User: This target asks a binder to deal with greasy side chains, acidic groups and a few basic ones, all crowded into a small area. A loop that suits one of these may clash with its neighbour. The target is a DUF1450 domain-containing protein from Chloroflexota, and the binder is an antibody Fv.
Target: MPKNSHKVKLALKYCGSCNPHVDLTRIARHLTKVAEARGDFQLVPLPEDGIDVVVILCGCPRACGNKAEVRARAGQSLLTAGESVNGRHVPEAHLPSTVEQELIKILDS
Starting binder, heavy and light chains: VH: EVQLQESGPGLVKPSETLSLTCTVSGFSLTGYPVSWVRQPPGKGLEWLGVMTRSGTTHYNSVFKSRLTISKDNSKNQVSLKLSSVTAADTAVYYCARLAFSVNAIDYWGQGTLVTVSS VL: DIVLTQSPDSLAVSLGERATINCRASESVYLNYQDNLHWFQQKPGQPPKLLIYRASIRASGIPDRFSGSGSRTDFTLTISSLQAEDVAVYYCHQRKSKIQTFGGGTKVEIK

Folding the sequences together gives this model.
């Protein structure tokens, strides 16, 4: 019996209480395209069980969505907050590619 | 149902190459890294290396010069080769899966004893 | 490589009493907002079994008498009321990044 290939589960958590300084939908659309092109991970809803990575998308530096309960939903997490990824400054134009690069480091670890 | 099964010769002569295969089922090697871990009789666990999802390998520095880990995704197999073995390489050898959802090893094979003896 | 030092090497505890096992890392295992330190139980003749992951989270099916605590470099596994089936060797394990390591193990016996 052939087995289906198992994909890494990626969920997005939007920070809902900040006035956004950056366009988070550009990041989300980019990750969707990367998932389609690579085929080794898939985007799933946050309530799903067995999430491997959560990407916390915050439009401002306050990072209100970066809560322990959110991080506990997944084995690993990435934070983008305003013009930063995991606390490192990243110009808005480079946010989608930088999040992809950090995600690939996790996927290949 | 997730399973990992080690197989290979139980006896290997000194100076030869120890060669083992881990056959996996219930998951894809494109989604999960697999580590090799060994345990000499009466001693602790010793990590040897990992085959990542993408095909990259990382090795314990102690074994790096003698160790090769490879995989065949279509056959669901991860292989271990350890060259120039001595009696110190006598151990139970395990393969073990890393699950990103817990960020830890979540399933182990049953292990296979390899004895290095003349 | 991150060296994990477990103490004690062995421990004898009366049934129903508390067992405490320590693991110290030579450098912080904290990365990506989590402590990448895990605990395994190995009963005689069996492969290891995951007990606790990310320092404090019980794996599925693990009784609530097992708990983990600590952060960064100092970690503790506690068995609040030792049962006969808990006789085993316990290992801490880290997977912060590419290289994984195990502690030397702690043998738990009934006094």
């Amino acid at each position: 019996m052939p087995k289906n290939s198992h994909k890494v589960k990626l969920a997005l958590k939007y920070c809902g209480s900040c006035n956004p300084h950056v366009d988070l939908t550009r990041i989300a659309r980019h990750l969707t395209k990367v998932a389609e092109a690579r085929g080794d991970f898939q985007l799933v809803p946050l309530p799903e069980d067995g999430i491997d990575v959560v990407v916390i998308l915050c439009g401002c530096p306050r990072a209100c969505g970066n809560k322990a309960e959110v991080r506990a939903r997944a084995g690993q997490s990435l934070l983008t907050a305003g013009e930063s990824v995991n606390g490192r400054h990243v110009p808005e134009a480079h946010l989608p590619s930088t999040v992809e690069q950090e995600l690939i480091k996790i996927l290949d670890s | 149902e997730v399973q990992l099964q080690e197989s290979g010769p139980g006896l290997v002569k000194p100076s030869e190459t120890l060669s083992l295969t881990c056959t996996v089922s219930g998951f894809s090697l494109t989604g999960y890294p697999v580590s090799w871990v060994r345990q000499p009789p009466g001693k602790g666990l010793e990590w040897l290396g990992v085959m990542t999802r993408s095909g990259t390998t990382h090795y314990n520095s102690v074994f790096k010069s003698r160790l090769t880990i490879s995989k065949d995704n279509s056959k669901n197999q991860v292989s271990l080769k350890l060259s120039s073995v001595t009696a110190a390489d006598t151990a139970v050898y395990y393969c073990a899966r890393l699950a990103f959802s817990v960020n830890a090893i979540d399933y182990w094979g049953q292990g296979t004893l390899v004895t290095v003896s003349s | 490589d991150i060296v994990l030092t477990q103490s004690p090497d062995s421990l004898a505890v009366s049934l129903g009493e508390r067992a405490t096992i320590n693991c110290r890392a030579s450098e912080s295992v904290y990365l990506n907002y989590q402590d990448n330190l895990h605990w395994f139980q190995q009963k005689p003749g069996q492969p290891p079994k995951l007990l606790i992951y990310r320092a404090s989270i019980r794996a599925s099916g693990i009784p609530d008498r097992f708990s983990g605590s600590g952060s960064r470099t100092d970690f503790t596994l506690t068995i609040s009321s030792l049962q006969a089936e808990d006789v085993a060797v316990y290992y801490c394990h880290q997977r912060k990044s590419k290289i994984q390591t195990f502690g030397g193990g702690t043998k738990v016996e009934i006094k």
What should I keep in mind before we look at changes?

Model: On the target, V8, L78, L79 and L107 are greasy, D40, D52 and D108 are acidic, and R38 and R71 are basic. Binder residues are numbered sequentially along each chain, not in an antibody scheme. Nothing here was measured in a lab: the structures are models, and each effect is judged by how a structure prediction model scores the interface. The starting binder has no pose the model is sure of, so its contacts can't be read with any trust. Each candidate is compared with the parent, the best design so far.

User: Take heavy-chain F100H, in CDR-H3. Does it undermine what the parent already does well?

Model: Yes, it is predicted to undermine it. Neither F100 nor H100 is placed reliably, so no contact can be blamed. One inference is that histidine, smaller and more polar than phenylalanine, is a poorer partner for greasy target residues. The parent stays as it was.

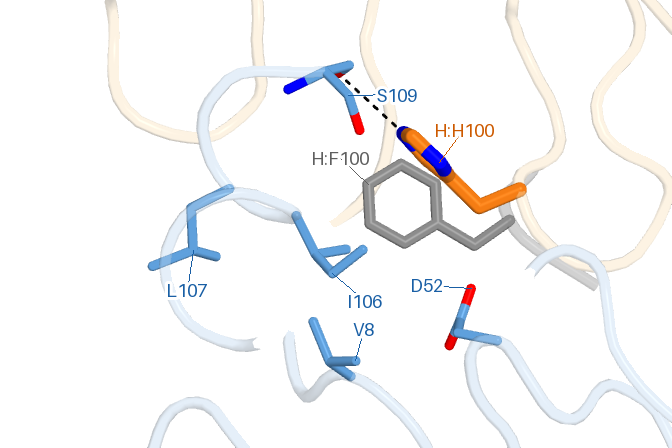
Close-up of heavy-chain F100H, with the old side chain in gray, the new one in orange and target residues V8, D52, I106, L107 and S109 in blue. Dashes in these pictures mark polar contacts in a single prediction; a bond that most other predictions lack is treated as absent in the text.

User: What is the impact of light-chain K98H, in CDR-L3, on binding strength?

Model: Predicted binding strength is essentially unaffected. Lysine's long, charged chain gives way to a shorter ring that is mostly uncharged at neutral pH. The model is unsure where either one sits, so the contacts offer no explanation. The change is not carried forward.

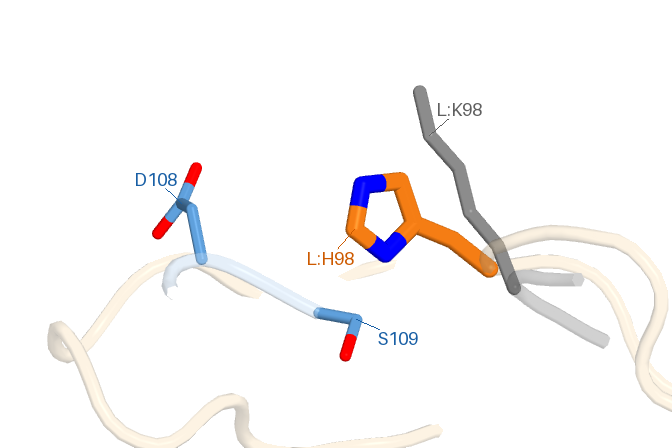
Close-up of light-chain K98H, with target residues D108 and S109.

User: Does heavy-chain Y32R, in CDR-H1, sacrifice binding strength?

Model: Yes, some strength is predicted to be lost. The change swaps an aromatic ring for a long, positively charged chain. Without a dependable pose before or after, the cause stays open, though losing the ring's flat, greasy surface may matter. The parent keeps Y32.

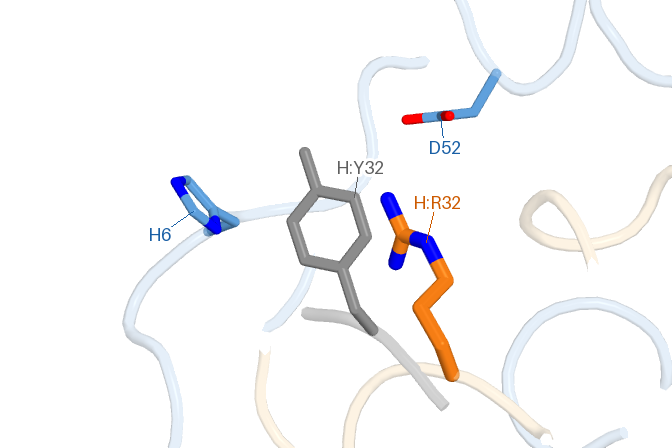
Close-up of heavy-chain Y32R, with target residues H6 and D52.

User: Next door is heavy-chain P33Q, also in CDR-H1. Does it undermine the parent?

Model: It is predicted to, yes. Proline stiffens the backbone, while glutamine is flexible and polar, so a loosened loop is a possible reason. That is only an inference, because the model settles on no contacts for either residue. P33 stays.

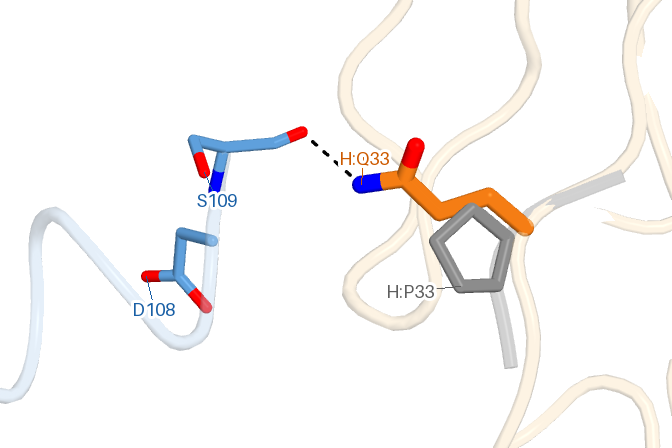
Close-up of heavy-chain P33Q, with target residues D108 and S109.

User: Moving to CDR-H2, what does heavy-chain T52R do to binding strength?

Model: The prediction is no real change. T52 has no reliable placement, whereas R52 is modelled with its side chain hydrogen-bonded to the backbone of the target's D108. That contact looks attractive beside an acidic residue, yet it brings no predicted gain. Perhaps the larger side chain costs something elsewhere, but the contacts don't show it. The parent is unchanged.

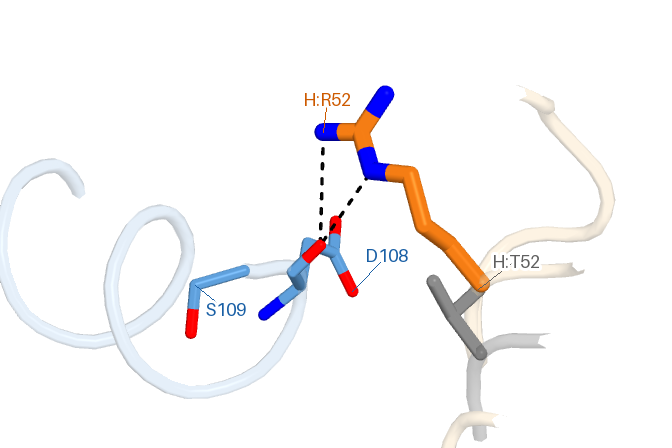
Close-up of heavy-chain T52R, with target residues D108 and S109.

User: Back to CDR-H3 with heavy-chain F100D. Does this one sacrifice binding strength?

Model: Yes, strength is predicted to fall. Aspartate replaces a large greasy ring with a small negative charge. The target already has several acidic residues in this area, so repulsion is a plausible inference, but neither side chain has a trustworthy position. F100 is kept.

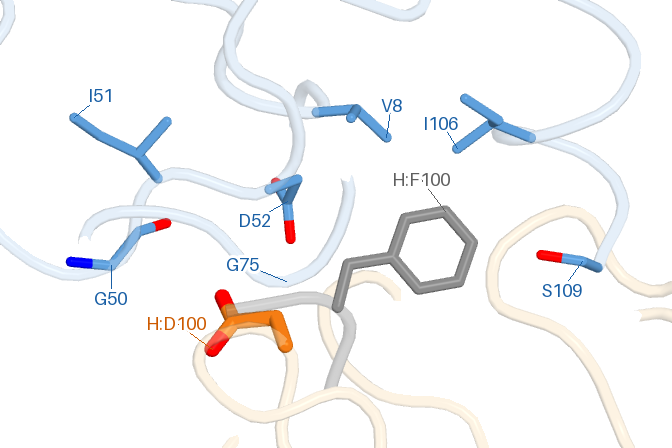
Close-up of heavy-chain F100D, with target residues V8, G50, I51, D52, G75, I106 and S109.

User: Does light-chain R95M, in CDR-L3, undermine what the parent does well?

Model: Yes, by prediction it does. Methionine is also long and flexible, but it has no positive charge and far less capacity for hydrogen bonds. Losing those may be the cost, although the model gives no firm contacts for R95 or M95. The parent keeps its arginine.

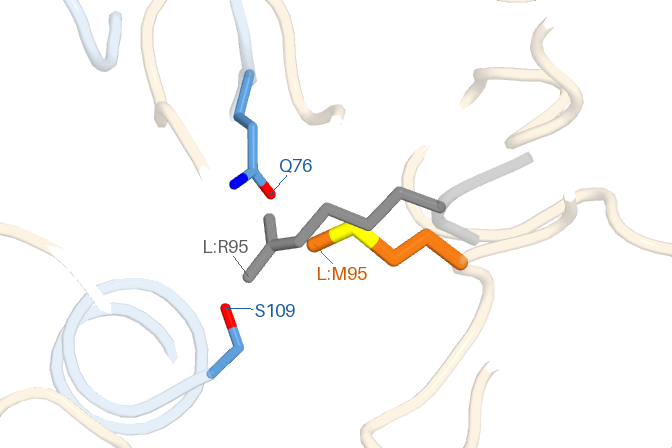
Close-up of light-chain R95M, with target residues Q76 and S109.

User: What about heavy-chain H58R, in CDR-H2? What is its impact?

Model: Predicted binding strength increases, and H58R becomes part of the parent. H58 had no dependable contact, while the R58 side chain is modelled hydrogen-bonding to the backbone of the target's D108. A longer, positively charged side chain plausibly suits an acidic neighbour. However, R52 showed the same contact without a gain, so this hydrogen bond can't be the whole explanation.

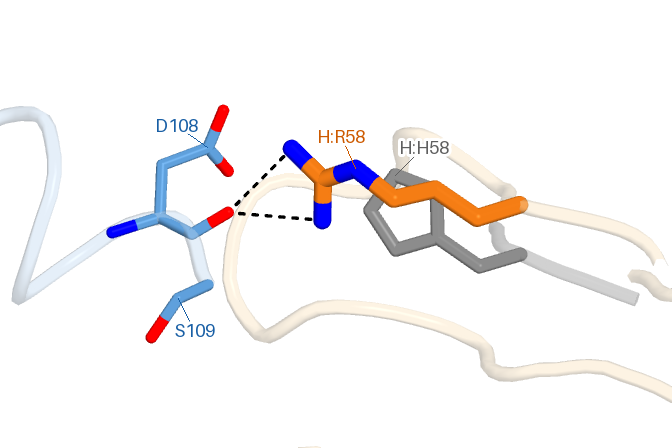
Close-up of heavy-chain H58R, with target residues D108 and S109.

User: With R58 in the parent, try heavy-chain F100H again. Does it sacrifice binding strength now?

Model: Yes, and the predicted loss is large. In this parent F100 can be seen packing against V8, D52 and L107 of the target. H100 has no reliable placement at all. The likely inference is that the smaller, more polar ring doesn't replace phenylalanine's greasy contact. F100 stays.

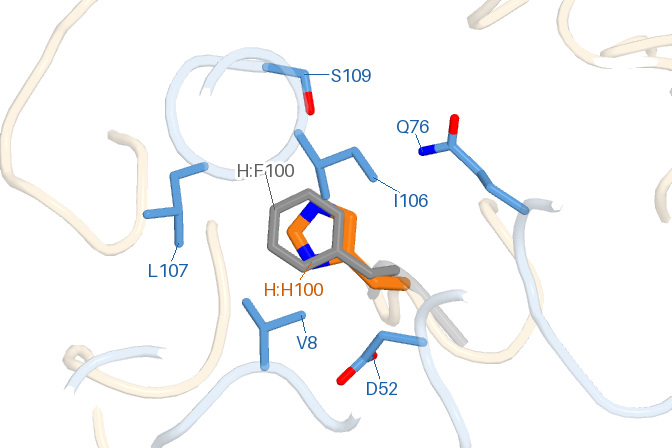
Close-up of heavy-chain F100H in the parent carrying R58, with target residues V8, D52, Q76, I106, L107 and S109.

User: And light-chain K98H in this same parent? Does it undermine it?

Model: Yes, severely, according to the prediction. This is hard to explain, because K98 itself holds no lasting contact with the target, and H98 isn't placed with confidence. The change removes a lysine's positive charge, but the contacts don't show why that should cost so much. K98 remains.

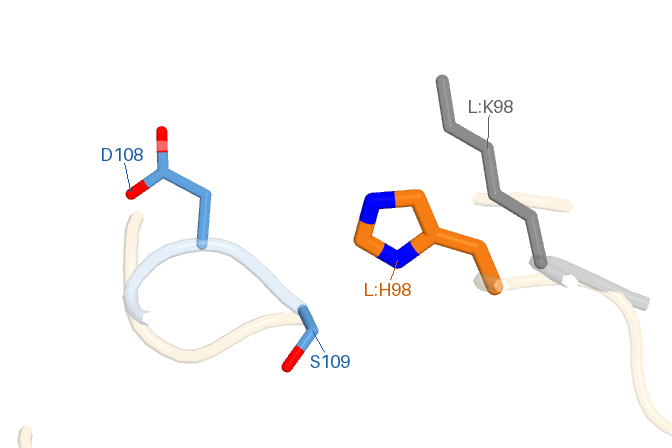
Close-up of light-chain K98H in the parent carrying R58, with target residues D108 and S109.

User: What impact does light-chain R54W, in CDR-L2, have on binding strength?

Model: Predicted binding strength drops sharply. The R54 side chain hydrogen-bonds to the backbone of the target's A74 and G75, and it also lies against G75. W54 has no position the model trusts. Tryptophan is large but uncharged, with much less hydrogen-bonding capacity, so it probably can't stand in for arginine here. The parent keeps R54.

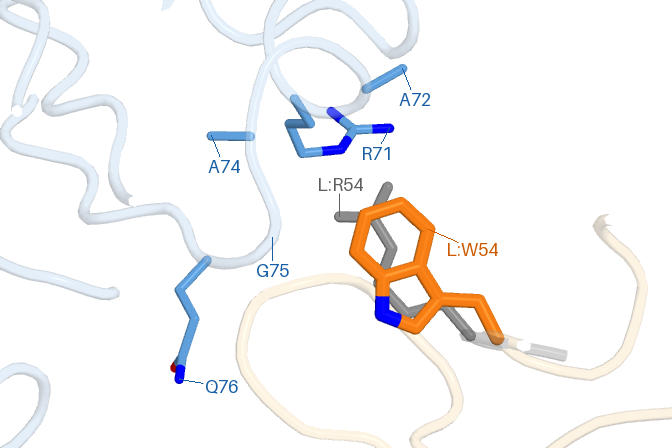
Close-up of light-chain R54W, with target residues R71, A72, A74, G75 and Q76.

User: Now heavy-chain F100Y, which keeps the ring and adds a hydroxyl. Does it sacrifice strength?

Model: No, strength is predicted to improve, and Y100 joins the parent. F100 packed against V8, D52 and L107. Y100 still packs against V8 and D52, and its side chain now hydrogen-bonds to the backbone of L107 and S109. The added hydroxyl is the likely reason. Elsewhere, heavy-chain S101 comes to rest against the target's G50, and light-chain N32 gains a hydrogen bond to Q76, so the benefit may be shared.

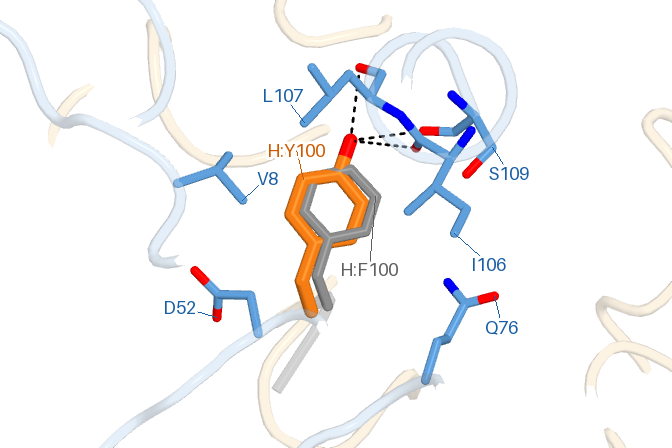
Close-up of heavy-chain F100Y, with target residues V8, D52, Q76, I106, L107 and S109.

User: Does heavy-chain S54T, in CDR-H2, undermine this parent?

Model: No, it is predicted to build on it, and T54 is carried forward. S54 makes a hydrogen bond to the target's D108, whereas T54 is modelled packing against D108 instead. Threonine has one more methyl group than serine, so a little extra contact surface may outweigh the lost hydrogen bond. That is an inference from a small change.

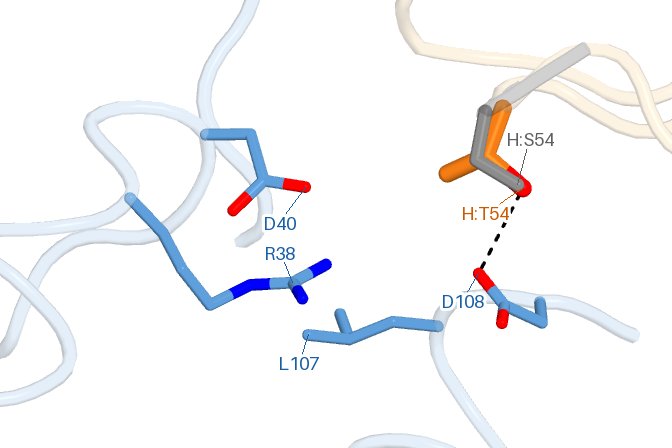
Close-up of heavy-chain S54T, with target residues R38, D40, L107 and D108.

User: The parent now has R58, Y100 and T54. What does heavy-chain Y100H do to its binding strength?

Model: It is predicted to cut it heavily. Y100 packs against V8 and D52 and hydrogen-bonds to the backbone of L107 and S109. H100 keeps the D52 contact but loses V8, and its only hydrogen bond is to the backbone of I106. The smaller ring probably can't cover the same ground. The model also no longer puts heavy-chain R53 close to the like-charged R38 of the target, but any relief there doesn't rescue the candidate. Y100 stays.

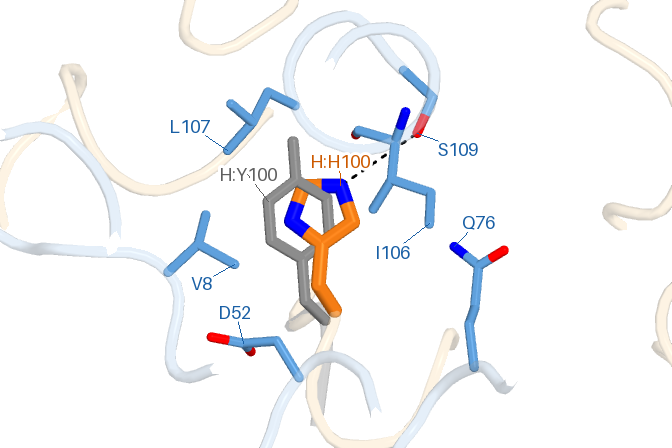
Close-up of heavy-chain Y100H, with target residues V8, D52, Q76, I106, L107 and S109.

User: Does light-chain K98H sacrifice strength in this parent too?

Model: Yes, some strength is predicted to be lost. Neither K98 nor H98 makes a lasting contact with the target, so again the contacts give no reason. Across the three parents, histidine here is predicted to be neutral, then very harmful, then harmful. Lysine is kept.

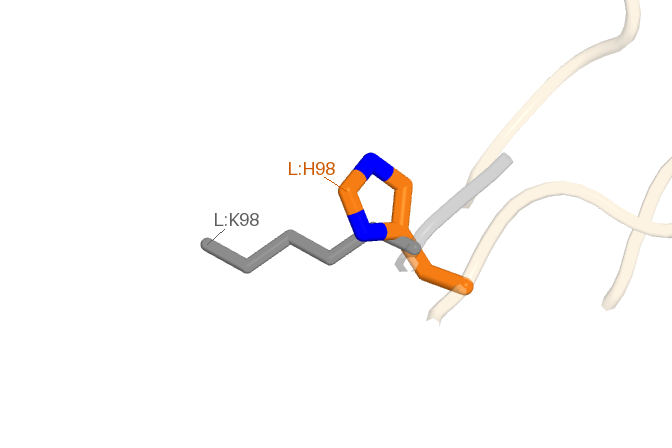
Close-up of light-chain K98H in the parent carrying R58, Y100 and T54, where no target residue is close enough to be drawn.

User: What about heavy-chain G31L, in CDR-H1? Does it undermine the parent?

Model: Yes, badly, by prediction. G31 has only a slight contact with the target's H6, and L31 packs against it more fully. At the same time, heavy-chain Y32 loses its own packing on H6, while light-chain R95 gains a hydrogen bond to the backbone of S109. The bulky leucine may be displacing Y32, but that alone doesn't clearly account for such a large drop. G31 stays.

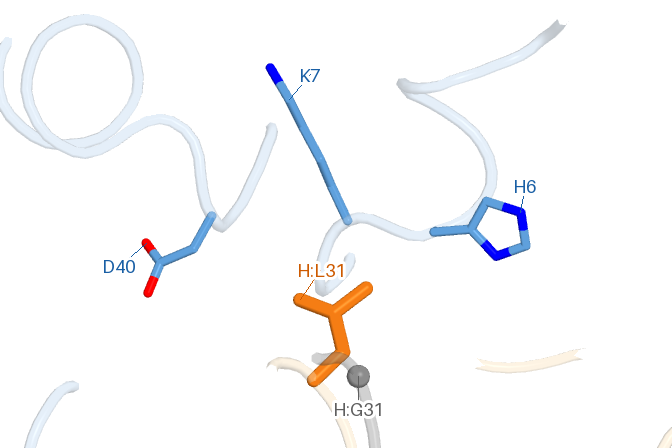
Close-up of heavy-chain G31L, with target residues H6, K7 and D40.

User: And heavy-chain S101T, in CDR-H3? What is its impact?

Model: Predicted binding strength decreases. S101 packs against the target's G50, and its backbone hydrogen-bonds to D52 and to the backbone of G75. T101 keeps the G50 and G75 contacts but loses the one to D52. The extra methyl group may crowd a close-fitting spot and shift the loop slightly. The parent keeps S101.

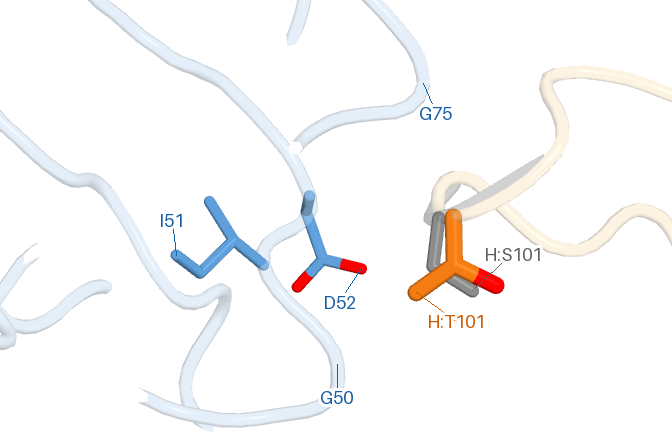
Close-up of heavy-chain S101T, with target residues G50, I51, D52 and G75.

User: Which design comes out on top, and what does this target want from a binder?

Model: The best design is the parent carrying heavy-chain H58R/S54T/F100Y, predicted to be far better than the start, with a moderately confident interface.
Best design, heavy and light chains: VH: EVQLQESGPGLVKPSETLSLTCTVSGFSLTGYPVSWVRQPPGKGLEWLGVMTRTGTTRYNSVFKSRLTISKDNSKNQVSLKLSSVTAADTAVYYCARLAYSVNAIDYWGQGTLVTVSS VL: DIVLTQSPDSLAVSLGERATINCRASESVYLNYQDNLHWFQQKPGQPPKLLIYRASIRASGIPDRFSGSGSRTDFTLTISSLQAEDVAVYYCHQRKSKIQTFGGGTKVEIK

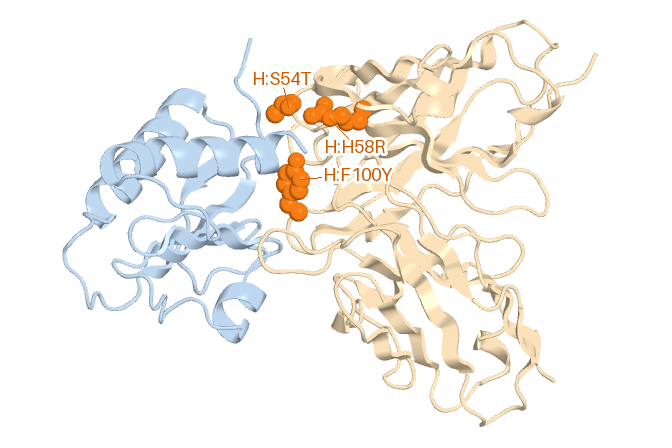
The whole final complex, with the target in pale blue, the binder in pale orange and the side chains that differ from the start as orange spheres.

The predictions favor a large aromatic at heavy-chain position 100, ideally one with a hydroxyl. Tyrosine reaches greasy V8 and the backbone of L107 and S109, while histidine and aspartate both lose out. Beside it, S101 is best left small, as even one more methyl group is predicted to hurt.

In CDR-H2, threonine is favored over serine at 54, against D108. Arginine is favored over histidine at 58, though its contact with D108 is not among those of the final model, so the reason remains unsure. R53, untested here, is modelled in a salt bridge with D40 despite sitting near R38. Arginine at 52 brought no predicted gain.

In CDR-H1, the predictions favor keeping G31, the aromatic Y32, which packs on H6, and P33.

On the light chain, arginine suits 54, where it hydrogen-bonds to the backbone of A74 and G75, and 95, where it hydrogen-bonds to S109. Replacing either with an uncharged side chain is predicted to cost strength. K98 is also safer kept, for reasons the contacts don't reveal.

In short, the predictions favor a polar-tipped aromatic over the greasy patch, arginines that reach the target's backbone and acidic groups, and small residues where the loops fit closely. They advise against negative charge at heavy-chain 100 and added bulk at heavy-chain 31 or 101. Whether the design really binds is still unknown.